# Mutating a minibinder against phosphopantetheine adenylyltransferase

The target is phosphopantetheine adenylyltransferase from Oceanospirillales.

Target sequence: MTTIVYPGTFDPITNGHIDLIERAAPLFERLLVAVAASPRKRPALSLDQRVTLASEVLSGIPNVEVIGFDGLTTDFLIEQEARVLLRGLRSSADFDYELQLAQINRIQLPGTESLFMAPAPENACISSTIVREIARLHGDVSRLVPAAVAQALSVRFADEAAERGE

Starting binder: SDELKAALEAKNPEELEEFFEEFIKEFKKNGGDSEAIEEFQELIQSATPEQLKLLSELMEEFR

Every structure and every change in binding described here is a computed prediction, not a measurement.

## Lys25 to Arg, Lys53 to Arg and Glu57 to Arg

The way I see it, these three binder mutations are a non-event for predicted binding, so the starting design remains the baseline. On the binder's fourth helix, Arg53 keeps its packing on target Leu72 and adds a salt bridge to target Asp75, while Arg57 meets Leu72 more fully. Position 25 makes no lasting contact either way. Binder Glu61 loses a backbone hydrogen bond to target Lys41, which may offset the gains.

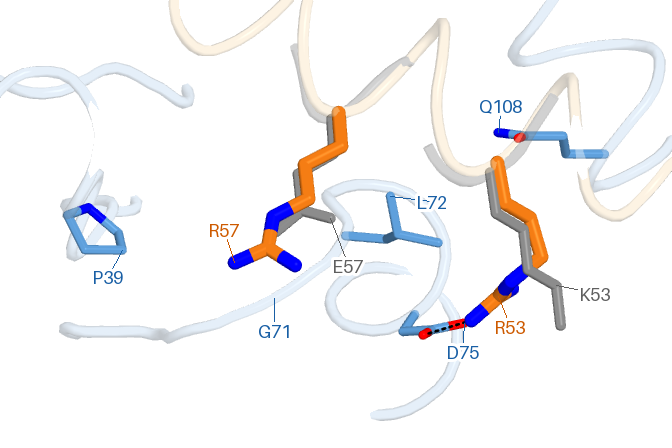
Lys53 to Arg and Glu57 to Arg near target Gly71, Leu72 and Asp75, with old side chains gray, new ones orange and target residues blue. Here and below, any dashes link polar atoms that lie close in one sampled model; some don't hold up in repeat predictions, and the text doesn't count them.

## Ile37 to Met, Lys53 to Glu and Glu61 to Phe

This variant is thought to leave the binder less able to bind the target. Met37, on the third helix, gains packing on target Asp96, and Glu53 still touches target Leu72. Phe61 rests against target Arg40 and Lys41 but cannot make the glutamate's salt bridge or side-chain hydrogen bond. That is a plausible cause, though the three mutations cannot be separated.

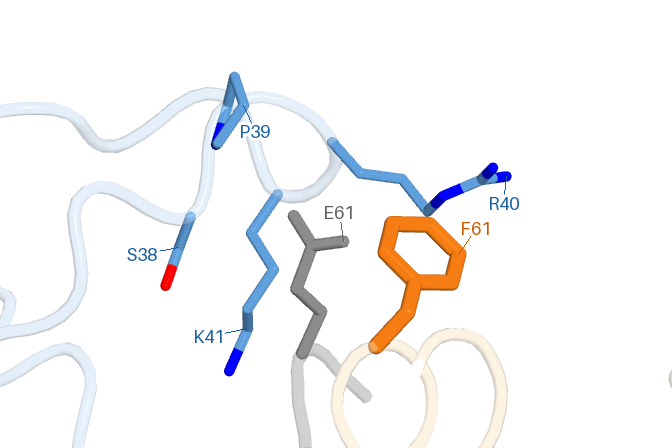
Glu61 to Phe beside target Ser38, Arg40 and Lys41.

## Phe27 to Met, Glu57 to Asp and Arg63 to Phe

For this combination, predicted binding is far lower, and the model cannot place the binder reliably. In the baseline, Phe27 on the second helix lies against target Asp96, Tyr97 and Gln100, while the terminal Arg63 pairs with target Glu98. Losing the ring or the charge could matter more than shortening Glu57, which only grazes the target.

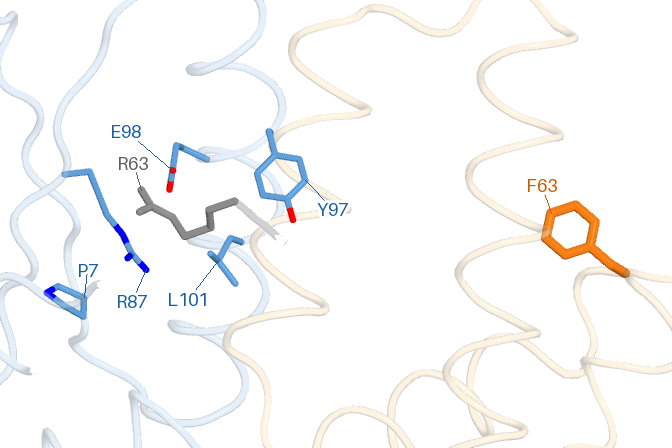
Arg63 to Phe, laid onto the baseline's pose, near target Arg87, Tyr97 and Glu98.

## Glu61 to Lys

As I read the prediction, Glu61 to Lys is a loss for binding. Lysine still packs on target Arg40 and Lys41, but the salt bridge and hydrogen bonds are gone. Because this mutation comes alone, it is good evidence that this positive patch prefers an acidic partner.

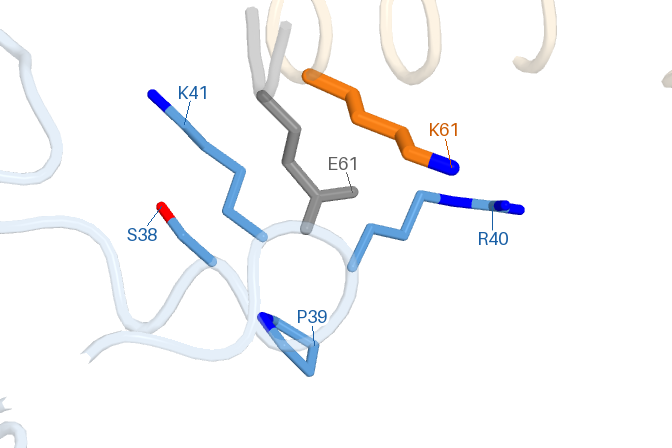
Glu61 to Lys beside target Arg40 and Lys41.

## Phe27 to Leu, Leu52 to Ser and Phe62 to Leu

These mutations are expected to leave the binder much less able to bind. Leu27 keeps target Tyr97 and Gln100 but misses Asp96, and Leu62 gives up the packing on target Arg40. Ser52 gains a backbone hydrogen bond to target Gln108, while binder Gln41 loses its bonds to target Gln100 and Gln103. Three smaller side chains may together loosen the fit.

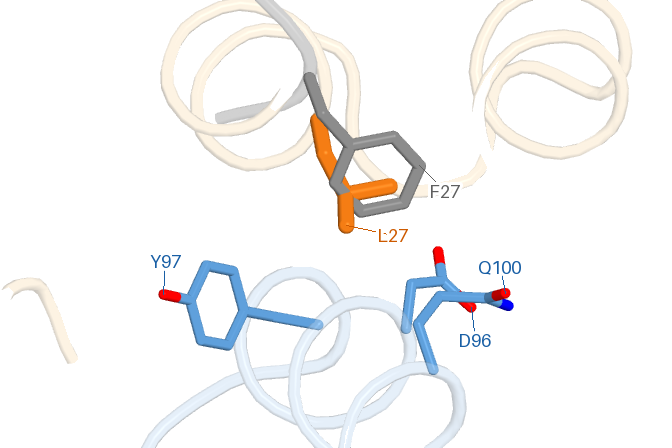
Phe27 to Leu against target Asp96, Tyr97 and Gln100.

## Ser56 to Asn and Phe62 to Met

For this pair, computed binding is about steady, and the baseline stays. Where Ser56 on the fourth helix only brushes the target, Asn56 packs on target Leu72 and Ile104 and hydrogen-bonds to Asn105. Met62 loses the phenylalanine's contact with target Arg40, and binder Glu61 loses its backbone bond to target Lys41. The gains and losses may cancel.

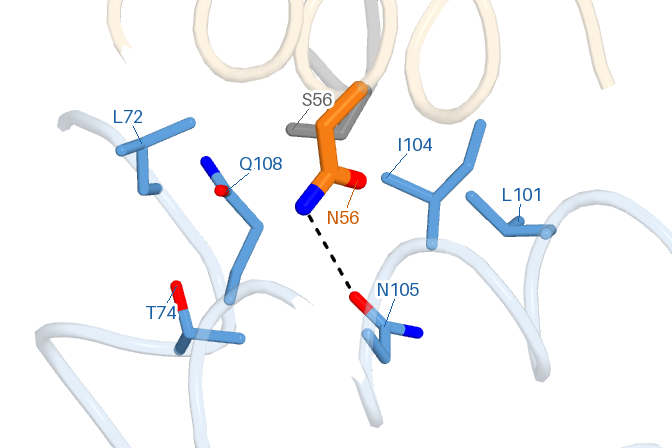
Ser56 to Asn among target Leu72, Ile104 and Asn105.

## Lys53 to Arg, Glu57 to Arg and Phe62 to Met

The way I see it, this trio is a predicted gain for binding, and it becomes the baseline. Arg53 again bridges to target Asp75, and Arg57 lies along target Gly71 and Leu72. Met62 leaves target Arg40, and binder Glu61 loses its hydrogen bonds but keeps its salt bridge. Both the arginine pair and Met62 have appeared in neutral variants, so the benefit seems to depend on the combination.

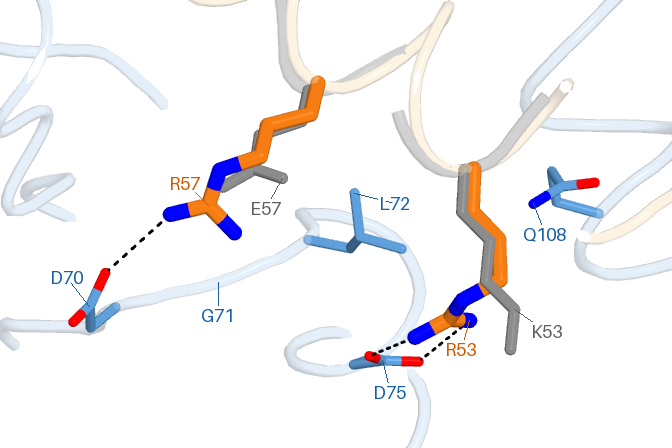
Glu57 to Arg and Lys53 to Arg beside target Gly71, Leu72 and Asp75.

## Phe40 to Tyr and Glu61 to Arg

This variant is thought to leave the binder far less able to bind, and no dependable pose emerges. Binder Phe40, on the third helix, packs on target Gln100 in the baseline, and an added hydroxyl may not fit there. Arg61 also puts a positive charge where glutamate pairs with target Arg40. Either mutation could contribute.

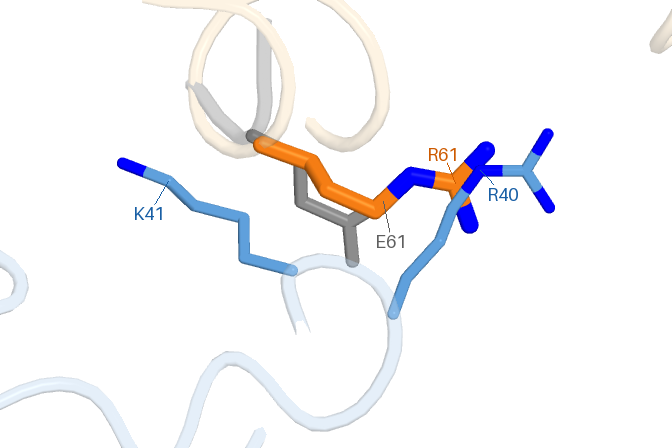
Glu61 to Arg, laid onto the baseline's pose, near target Arg40 and Lys41.

## Phe27 to Ile and Leu58 to Phe

For these two mutations, modelled binding is much lower. Ile27 holds none of the phenylalanine's contacts with target Asp96, Tyr97 and Gln100, whereas Phe58 packs on target Arg40 as leucine does. Position 27 is the likelier cause, since a short, branched side chain cannot offer the reach or flat face of a ring.

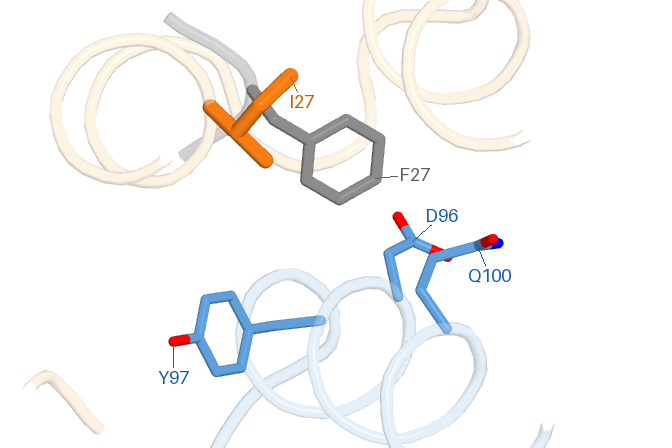
Phe27 to Ile near target Asp96, Tyr97 and Gln100.

## Ser56 to Gln

In my reading, Ser56 to Gln is a gain for predicted binding, and it is carried forward. Glutamine packs on target Leu72 and Ile104 and hydrogen-bonds to both Thr74 and Asn105. It is one carbon longer than the earlier asparagine, which bonds only to Asn105, so reach probably matters. The gain comes despite lost salt bridges from binder Glu21 and Glu60 to target Arg40 and Arg87, respectively.

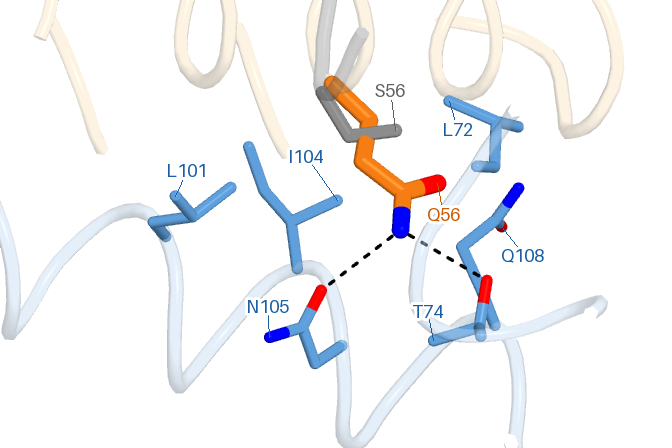
Ser56 to Gln among target Leu72, Thr74, Ile104 and Asn105.

## Phe27 to Val, Gly32 to Glu and Gln41 to Lys

This set is expected to leave the binder less able to bind. Val27 retains only target Tyr97. Gly32, in a binder loop, makes a backbone hydrogen bond to target Asp96 that Glu32 loses, and the new acid may be unwelcome near that aspartate. Lys41 gains packing on target Gln100, apparently too little to compensate.

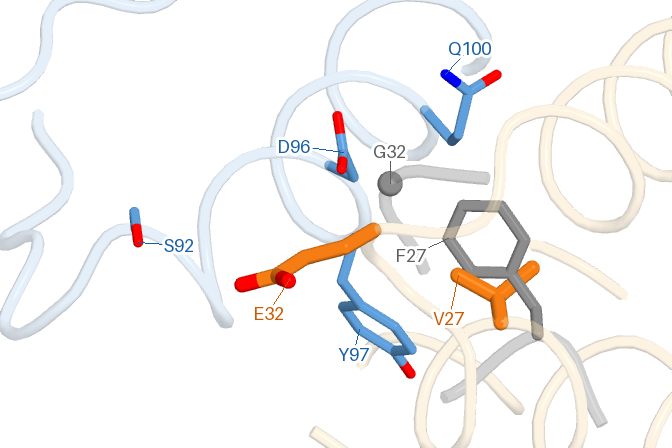
Phe27 to Val and Gly32 to Glu near target Ser92, Asp96 and Tyr97.

## Ala10 to Ser

For Ala10 to Ser, predicted binding is essentially steady, and the mutation is not kept. Neither residue contacts the target consistently from this spot on the first helix, which fits the outcome.

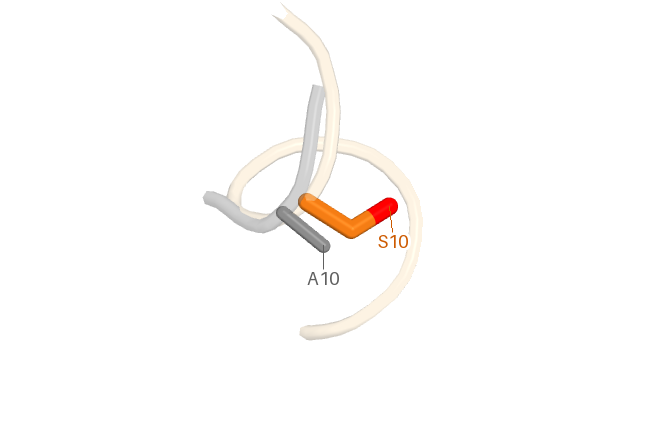
Ala10 to Ser, with no target residue close enough to draw.

## Glu17 to Asp, Pro49 to Leu and Met59 to Gln

The way I see it, these mutations are a large predicted loss, and they leave the binding pose uncertain. All three alter baseline contacts. Glu17 forms a salt bridge with target Arg40, Pro49 bonds through its backbone to target Gln108, and Met59 packs on target Tyr97, Gln100 and Leu101. A polar amide may suit that largely hydrophobic patch poorly, but its effect is not isolated.

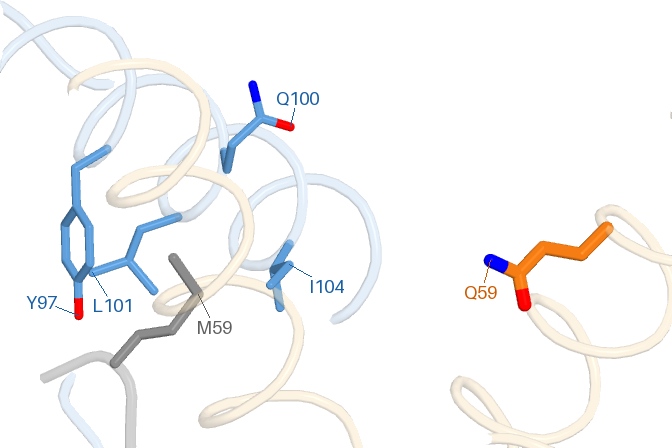
Met59 to Gln, laid onto the baseline's pose, among target Tyr97, Gln100 and Leu101.

## Glu61 to Arg

The Glu61 to Arg variant is thought to leave the binder less able to bind. Packing on target Arg40 survives, but the salt bridge gives way to two neighbouring positive charges, and binder Glu17 loses its own bridge to that arginine. As with lysine, charge reversal seems to be the problem. The loss is smaller than when Tyr40 accompanies it on an earlier baseline, hinting that the tyrosine carries its own cost.

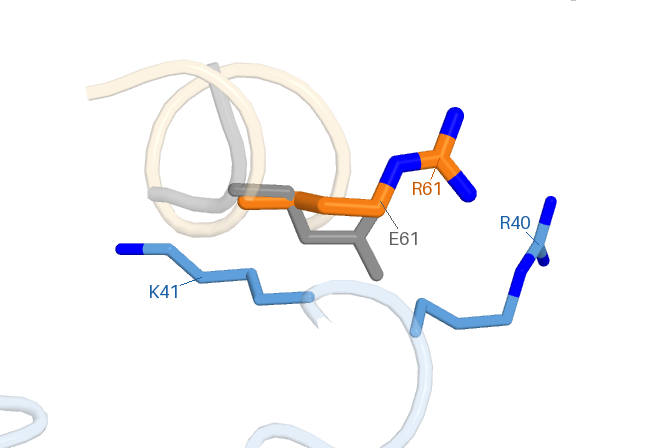
Glu61 to Arg facing target Arg40 and Lys41.

## Glu22 to Gln and Ile24 to Leu

For this pair on the second helix, computed binding is higher, making it the new baseline. Position 22 has no stable target contact before or after, and Leu24 touches target Tyr97 less than isoleucine does. Binder Gln56 gains packing on target Gln108, while binder Glu60 loses packing on target Leu101. These contacts do not clearly explain the improvement.

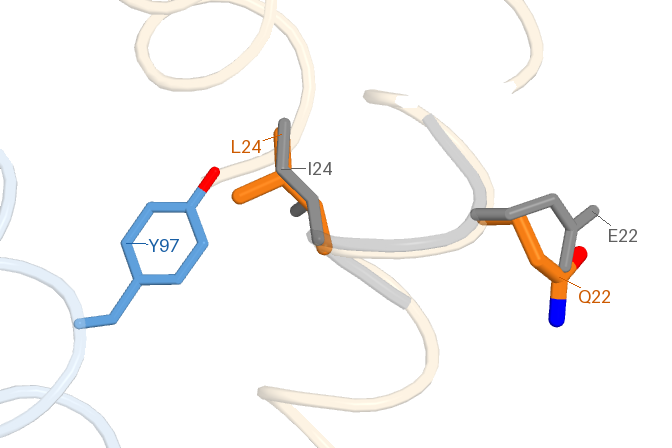
Ile24 to Leu and Glu22 to Gln, with target Tyr97.

## Gln56 to Glu and Glu60 to Tyr

As I read it, this pair is a large loss for modelled binding. Glu56 hydrogen-bonds to target Thr73 and Asn105, but loses the bond to Thr74 and trades packing on Leu72, Ile104 and Gln108 for Leu101. Tyr60 packs on target Pro7, Arg87 and Leu101 in place of the glutamate's hydrogen bonds to Thr73. The added bulk, or a charge among hydrophobic neighbours, may disturb the polar network.

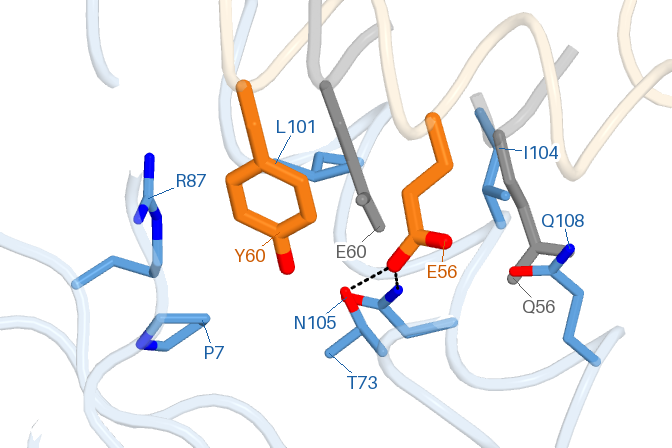
Gln56 to Glu and Glu60 to Tyr near target Thr73, Arg87, Leu101 and Asn105.

## Arg53 to Lys and Leu58 to His

This variant is predicted to leave the binder far less able to bind, so the baseline stands. Lys53 keeps target Leu72 but loses the salt bridge to Asp75, and binder Leu52 and Gln56 lose their packing on target Gln108. His58, like the leucine, only skims the target. A polar ring there might disturb the binder's own packing, though the contacts cannot establish that.

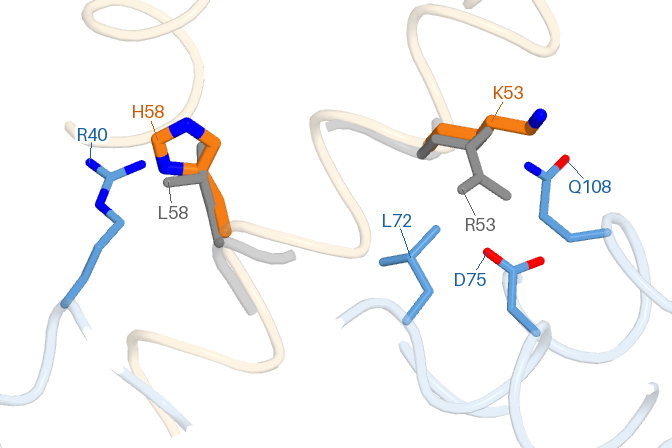
Arg53 to Lys and Leu58 to His near target Arg40, Leu72 and Asp75.

## The design and its interface

The best design carries Glu22 to Gln, Ile24 to Leu, Lys53 to Arg, Ser56 to Gln, Glu57 to Arg and Phe62 to Met. It is predicted to bind far better than the start, with a confidently modelled interface.

Final binder: SDELKAALEAKNPEELEEFFEQFLKEFKKNGGDSEAIEEFQELIQSATPEQLRLLQRLMEEMR

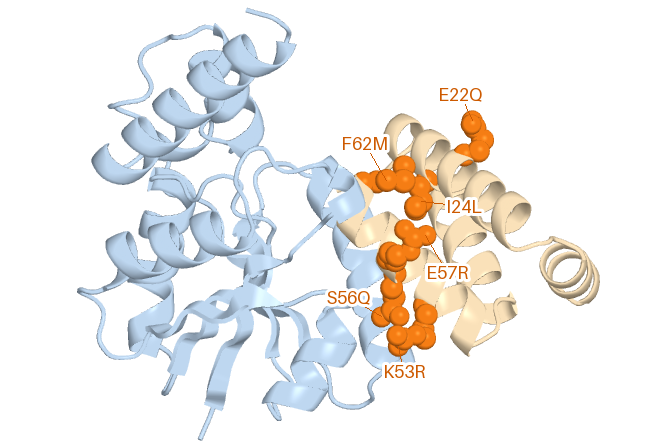
The final complex, with the target pale blue, the binder pale orange and side chains that differ from the start as orange spheres.

The predictions favor hydrophobic cover along the target helix bearing Tyr97, Gln100, Leu101 and Ile104, supplied by binder Phe27, Phe40, Ile44, Leu52, Leu55 and Met59. Every variant that replaces Phe27 fares worse, although always alongside other mutations.

Around that core, they favor polar side chains with enough reach. The clearest case is binder Gln56, which links target Thr74 and Asn105. Binder Arg53 pairs with target Asp75, binder Glu60 with target Thr73, and binder Arg63 with target Glu98. Target Arg40 appears to want acidic neighbours: in the final model, binder Glu17 supplies the salt bridge and Glu61 packs alongside.

The predictions most clearly disfavor a positive charge at binder position 61. On evidence from combined mutations only, they also argue against non-aromatic residues at 27, polar ones at 58 or 59, and pairing an acid at 56 with a bulky ring at 60.